The target was a DUF1722 domain-containing protein from Salinicoccus.

Target sequence: MKERGRIEQLWAHEKYSVMYHSQSHYERIRAALKNEPTFETVVSLIESAKAVPPAQGSMTNAFDHMWGYFKNICNEAEKEQYREMKRAFLSGNIAGATLITFLHHLSEKYEVDYLLQSSLLQSEE

Starting nanobody sequence: QVQLQESGGGLVQAGGSLRLSCAASGQTDDIETMGWFRQAPGKEREFVALISLLSGSTYYADSVQGRFTISRDNAETTVYLQMNSLKPEDTAVYYCAANEDLFGTSARGYLYWGQGTQVTVSS

Structure prediction before any mutation:
Amino acid sequence: MKERGRIEQLWAHEKYSVMYHSQSHYERIRAALKNEPTFETVVSLIESAKAVPPAQGSMTNAFDHMWGYFKNICNEAEKEQYREMKRAFLSGNIAGATLITFLHHLSEKYEVDYLLQSSLLQSEE
Amino acid sequence: QVQLQESGGGLVQAGGSLRLSCAASGQTDDIETMGWFRQAPGKEREFVALISLLSGSTYYADSVQGRFTISRDNAETTVYLQMNSLKPEDTAVYYCAANEDLFGTSARGYLYWGQGTQVTVSS
């Protein structure tokens, strides 16, 4: 597999973890990806992103992006559950891990392979 | 919140060429892949071509490899499908699709779709 293919697989695996931790790092890495980076450079940038403590805003942004895969295919009960869980998360009443678990369950149910390979959903943290 | 507008379809004789365009508008900052699918009457929608907006890498279905070329306009989120050496079996409605993630030959993985443009290749 060529270095560019390895980089793209790495990004597919880590993108939502990066977004969860920091929107600004997410944007920097996307810009770097357009400029023929080395694999090592992308690994380093991802590690730097994941070192940023996640904030409620960046976590919610990652959740909403992953939710996009389901909002037009899931049932009404699942839509209501996401809405309720997000409200509870924003109010501090549930942890982000609860939303991760829910999105993982939907990814399995609806067979969204791209999300199933995401490090964020595999972390269960 | 992404809208895709296709253009360039029409009627053409076998062996001829057409160029399809797809312009994306709205909240396009997170789009990483754009591509083309097609659907002939009575058949399932099938993958034709895709391009990564991050790297420029392209992928093609075997049935169009060497005849079709996907390309992009870096200044705007617009992709093109140059279709050469057209055959009657290329007759279909062609749909533009976009996704926020890299790589996807399955229609199910695409978040945004255009309305489709008819391509008819007469023998």

All structures and binding changes described here are computational predictions, not experimental observations.

The first design made the edit I31L in the binder's CDR1 and ranked higher than the start. Ile31 had only grazed target Arg30, whereas Leu31 hydrogen-bonded to it through the backbone, so leucine may have helped by settling the loop. Although binder Phe103 lost its contact with target Glu8, the edit was carried forward.

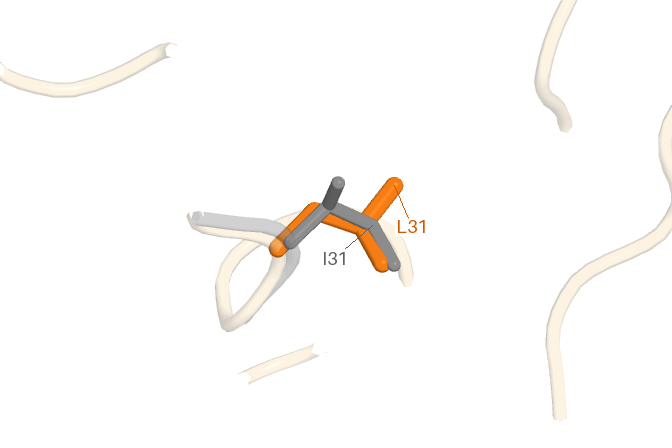
The I31L edit, with the old side chain in gray and the new in orange; target residues, blue in close-ups, are too distant to appear here. The close-ups each come from a single predicted structure, whose polar contacts are dashed; the text goes by what most predictions agree on, which may be fewer bonds.

With N99F in CDR3, predicted affinity fell sharply. Asn99 had hydrogen-bonded to target Tyr69 and rested against it, while the phenylalanine variant could not be placed reliably. A bulky ring without a polar group probably did not fit there, and Asn99 stayed.

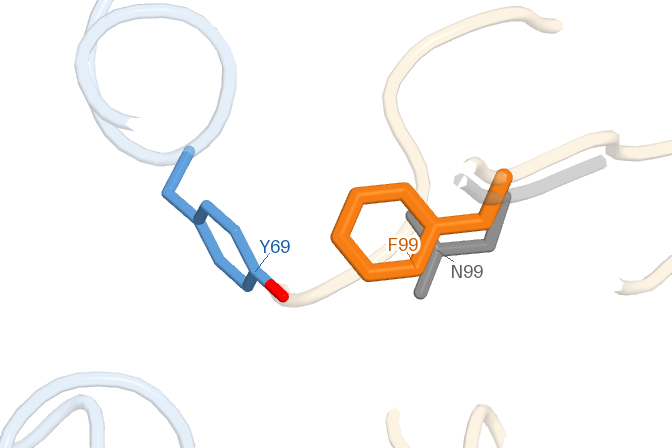
The N99F edit beside target Tyr69.

L111F, also in CDR3, ranked lower than the best design so far and was dropped. Either side chain lay against target Gly68 and Tyr69, but binder Asn99 lost its hydrogen bond and packing with Tyr69. The larger ring may have disturbed that neighboring interaction.

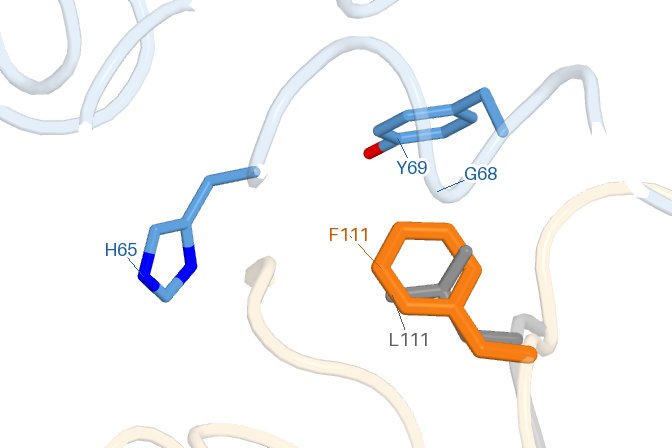
The L111F edit with target His65, Gly68 and Tyr69.

Predicted affinity rose with S52N/T105F, and both edits were kept. In CDR2, Asn52 formed a hydrogen bond to target Glu8, where the shorter serine had made no lasting contact. Position 105 in CDR3 had no stable target contact before or after. The new bond was a plausible cause, but neither edit was tested alone.

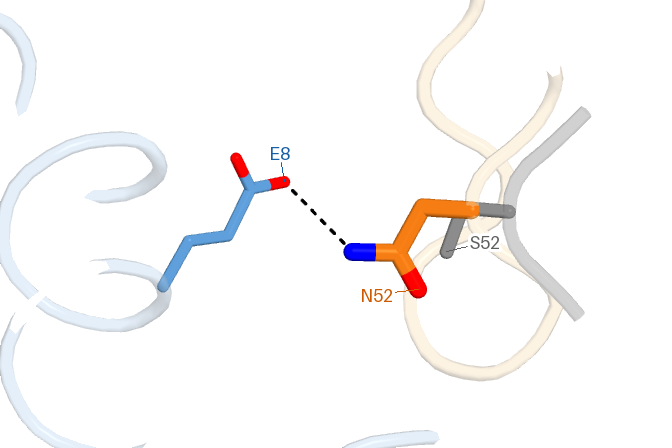
The S52N edit beside target Glu8.

E32D in CDR1 decreased predicted affinity, so Glu32 remained. Aspartate preserved the salt bridges to target Lys15 and Arg30 but lost the hydrogen bond to Trp11. The site seemed to need glutamate's reach as well as its charge.

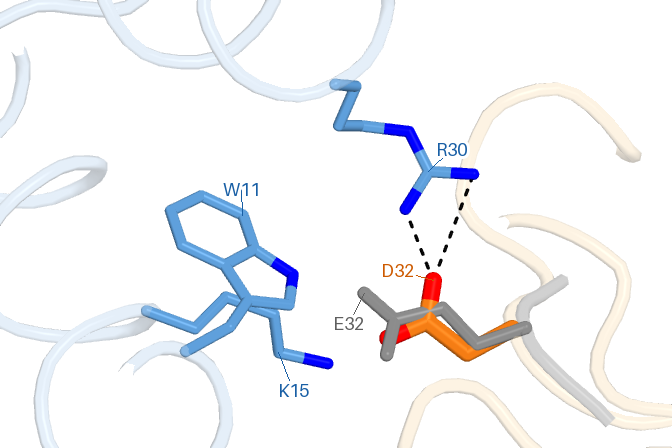
The E32D edit with target Trp11, Lys15 and Arg30.

The design with S55L in CDR2 ranked higher and became the best design so far. Ser55 had touched target Arg4 and hydrogen-bonded to Glu8. Leucine gave up that bond but nestled among target Arg4, Ile7, Glu8, Leu33 and Pro37, while binder Leu54 gained contact with target Arg30. Covering this partly hydrophobic patch probably outweighed the lost bond.

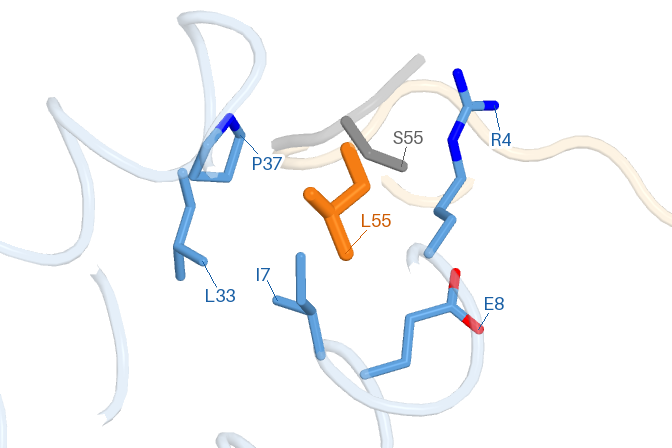
The S55L edit with target Arg4, Ile7, Glu8, Leu33 and Pro37.

E100I/L102I in CDR3 left predicted affinity about the same and was not adopted. Ile100 retained the backbone hydrogen bond to target Lys15 and added packing against Tyr69, while Ile102 touched target Trp11 as well as Glu8. Binder Leu55 lost contact with target Arg4, so gains and losses may have cancelled.

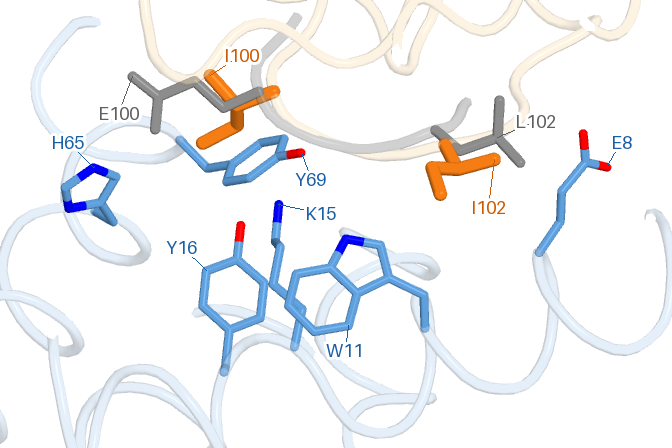
The E100I/L102I edits with target Glu8, Trp11, Lys15, Tyr16, His65 and Tyr69.

F103L in CDR3 ranked about level with the best design so far, and Phe103 stayed. Leucine leaned on target Tyr114 as phenylalanine had, suggesting that the ring was dispensable. Elsewhere, binder Asp101 gained a hydrogen bond to that tyrosine, and binder Asn99 stopped packing against target Tyr69.

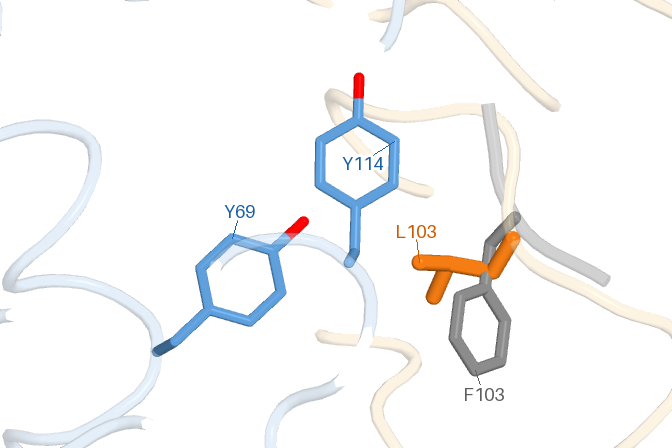
The F103L edit with target Tyr69 and Tyr114.

With L31F/R108I, predicted affinity fell, and the pair was discarded. Phe31 kept the backbone hydrogen bond to target Arg30. In CDR3, Arg108 had hydrogen-bonded to the backbone of target Glu111, whereas Ile108 found no lasting partner. That loss could explain the decline, although a cost from the bulkier Phe31 could not be excluded.

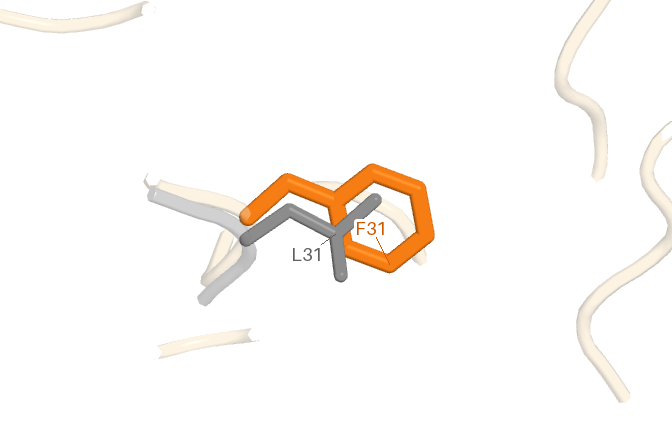
The L31F edit, with no target residue near enough to draw.

D101N/L102R in CDR3 ranked lower and was set aside. Asn101 still hydrogen-bonded to target Tyr16 and Tyr69, but the salt bridge to Lys15 became a hydrogen bond, and the backbone bond to Tyr69 disappeared. Arg102 lay against target Ala12 and Tyr114 instead of Glu8, and binder Asn52 lost its bond to Glu8. Removing a negative charge and adding a positive one near target Lys15 may both have hurt.

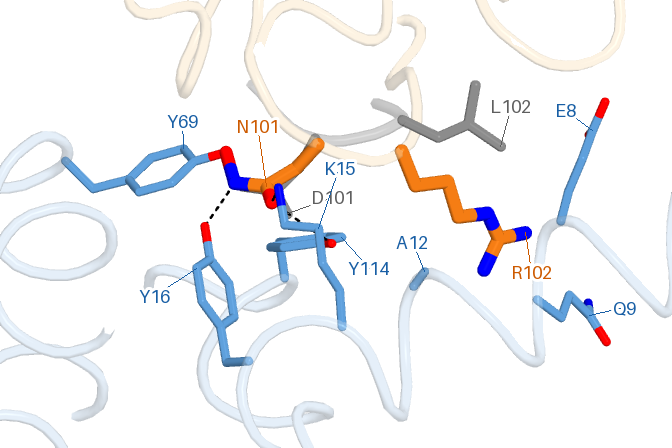
The D101N/L102R edits with target Glu8, Gln9, Ala12, Lys15, Tyr16, Tyr69 and Tyr114.

L54I/D101S decreased predicted affinity greatly, and neither edit was kept. Ile54 in CDR2 preserved the contacts with target Arg30, Leu33 and Lys34. Ser101, however, only brushed target Lys15, Tyr69 and Tyr114, giving up aspartate's salt bridge, hydrogen bonds and close packing. Binder Leu55 and Phe103 also lost contact with target Pro37 and Tyr114, respectively. The missing Asp101 network was the likelier cause, though the edits were not separated.

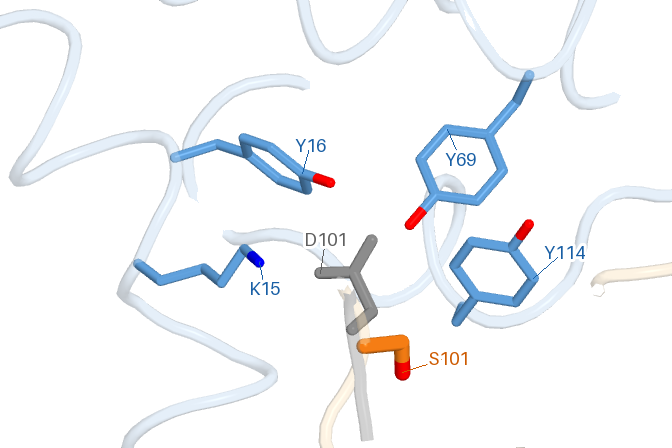
The D101S edit with target Lys15, Tyr16, Tyr69 and Tyr114.

E32D was tried again, now with Leu55 present, and again ranked lower. The salt bridges survived, but the hydrogen bond to target Trp11 and the packing against Lys15 did not, and binder Asn99 no longer packed against target Tyr69. New contacts from binder Leu54 to target Trp11 and binder Phe103 to target Ala12 apparently did not compensate, and Glu32 was retained.

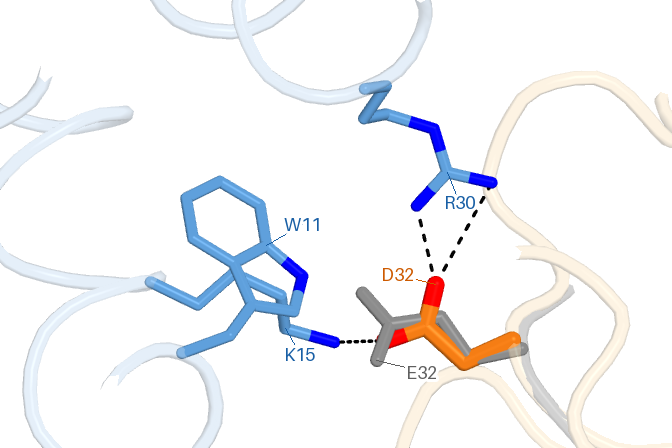
The E32D edit among target Trp11, Lys15 and Arg30.

Predicted affinity fell with L54V/S57V in CDR2, which was not carried forward. Leu54 had spanned target Arg30, Leu33 and Lys34, but the shorter valine reached only Leu33. Val57 exchanged serine's hydrogen bond to target Glu8 for contact with Arg4. Binder Leu55 gained a backbone bond to target Arg4 but lost its packing there and at Pro37. Either edit could have been responsible.

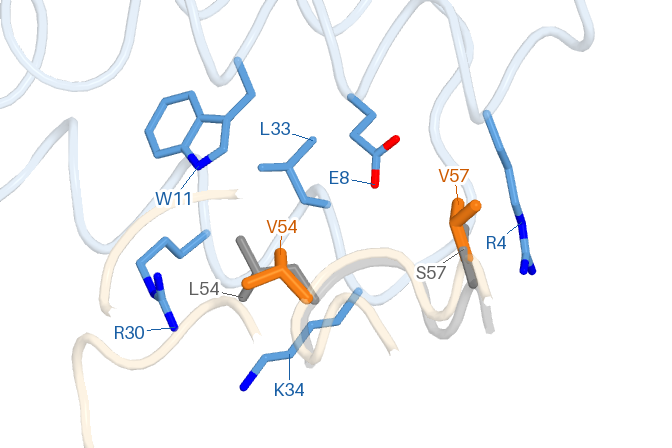
The L54V/S57V edits with target Arg4, Glu8, Trp11, Arg30, Leu33 and Lys34.

L55W ranked lower than the best design so far, leaving Leu55 in place. Tryptophan added a hydrogen bond to target Glu8 and covered much the same patch, except Pro37. Binder Leu54 lost contact with target Arg30 and Lys34, and binder Phe103 shifted from target Tyr114 to Glu8. The large ring probably displaced its surroundings.

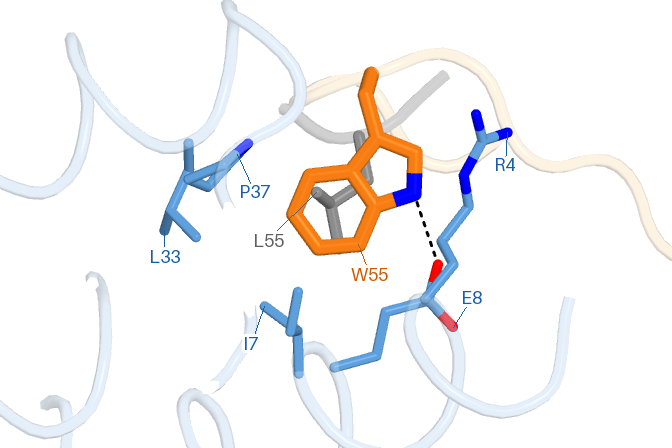
The L55W edit with target Arg4, Ile7, Glu8, Leu33 and Pro37.

After Y59Q in CDR2, predicted affinity was essentially unchanged, and Tyr59 was kept. Glutamine lost tyrosine's hydrogen bond to target Glu8, while binder Ser57 gained contact with target Arg4. The bond may have mattered little because Glu8 had other partners in CDR2.

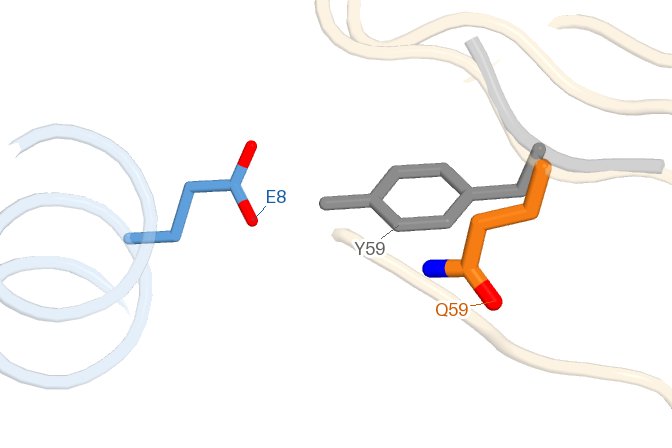
The Y59Q edit beside target Glu8.

The best design overall carried I31L/S52N/S55L/T105F. It ranked far higher than the start, and its interface was predicted with confidence.

Final sequence: QVQLQESGGGLVQAGGSLRLSCAASGQTDDLETMGWFRQAPGKEREFVALINLLLGSTYYADSVQGRFTISRDNAETTVYLQMNSLKPEDTAVYYCAANEDLFGFSARGYLYWGQGTQVTVSS

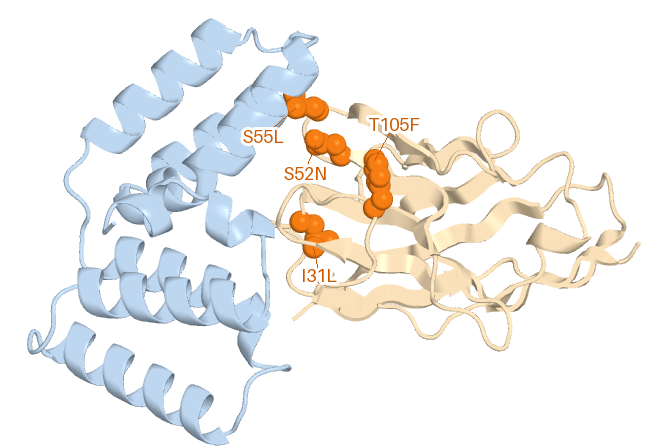
The final complex, with the target in pale blue, the binder in pale orange and side chains that differ from the start as orange spheres.

The predictions favored a binder with acidic side chains around target Lys15. Glutamate at binder position 32 also reached target Arg30 and Trp11, and aspartate at 101 sat among target Tyr16, Tyr69 and Tyr114. Beside that cluster, a small polar asparagine at 99 and leucine at 111 were each preferred to phenylalanine. Leucine was favored at 31, where the contact came from the backbone, and at 55, where it covered the patch around target Ile7, Leu33 and Pro37.

Support for binder Asp101, Leu54, Arg108 and the hydrogen-bond donors Asn52 and Ser57 facing target Glu8 came from contacts and paired edits, so their individual worth was less certain. Positions 59, 100, 102 and 103 tolerated some substitution without gain. The predictions argued against shortening Glu32, putting large rings at 55, 99 or 111, and combinations that removed the charge at 101.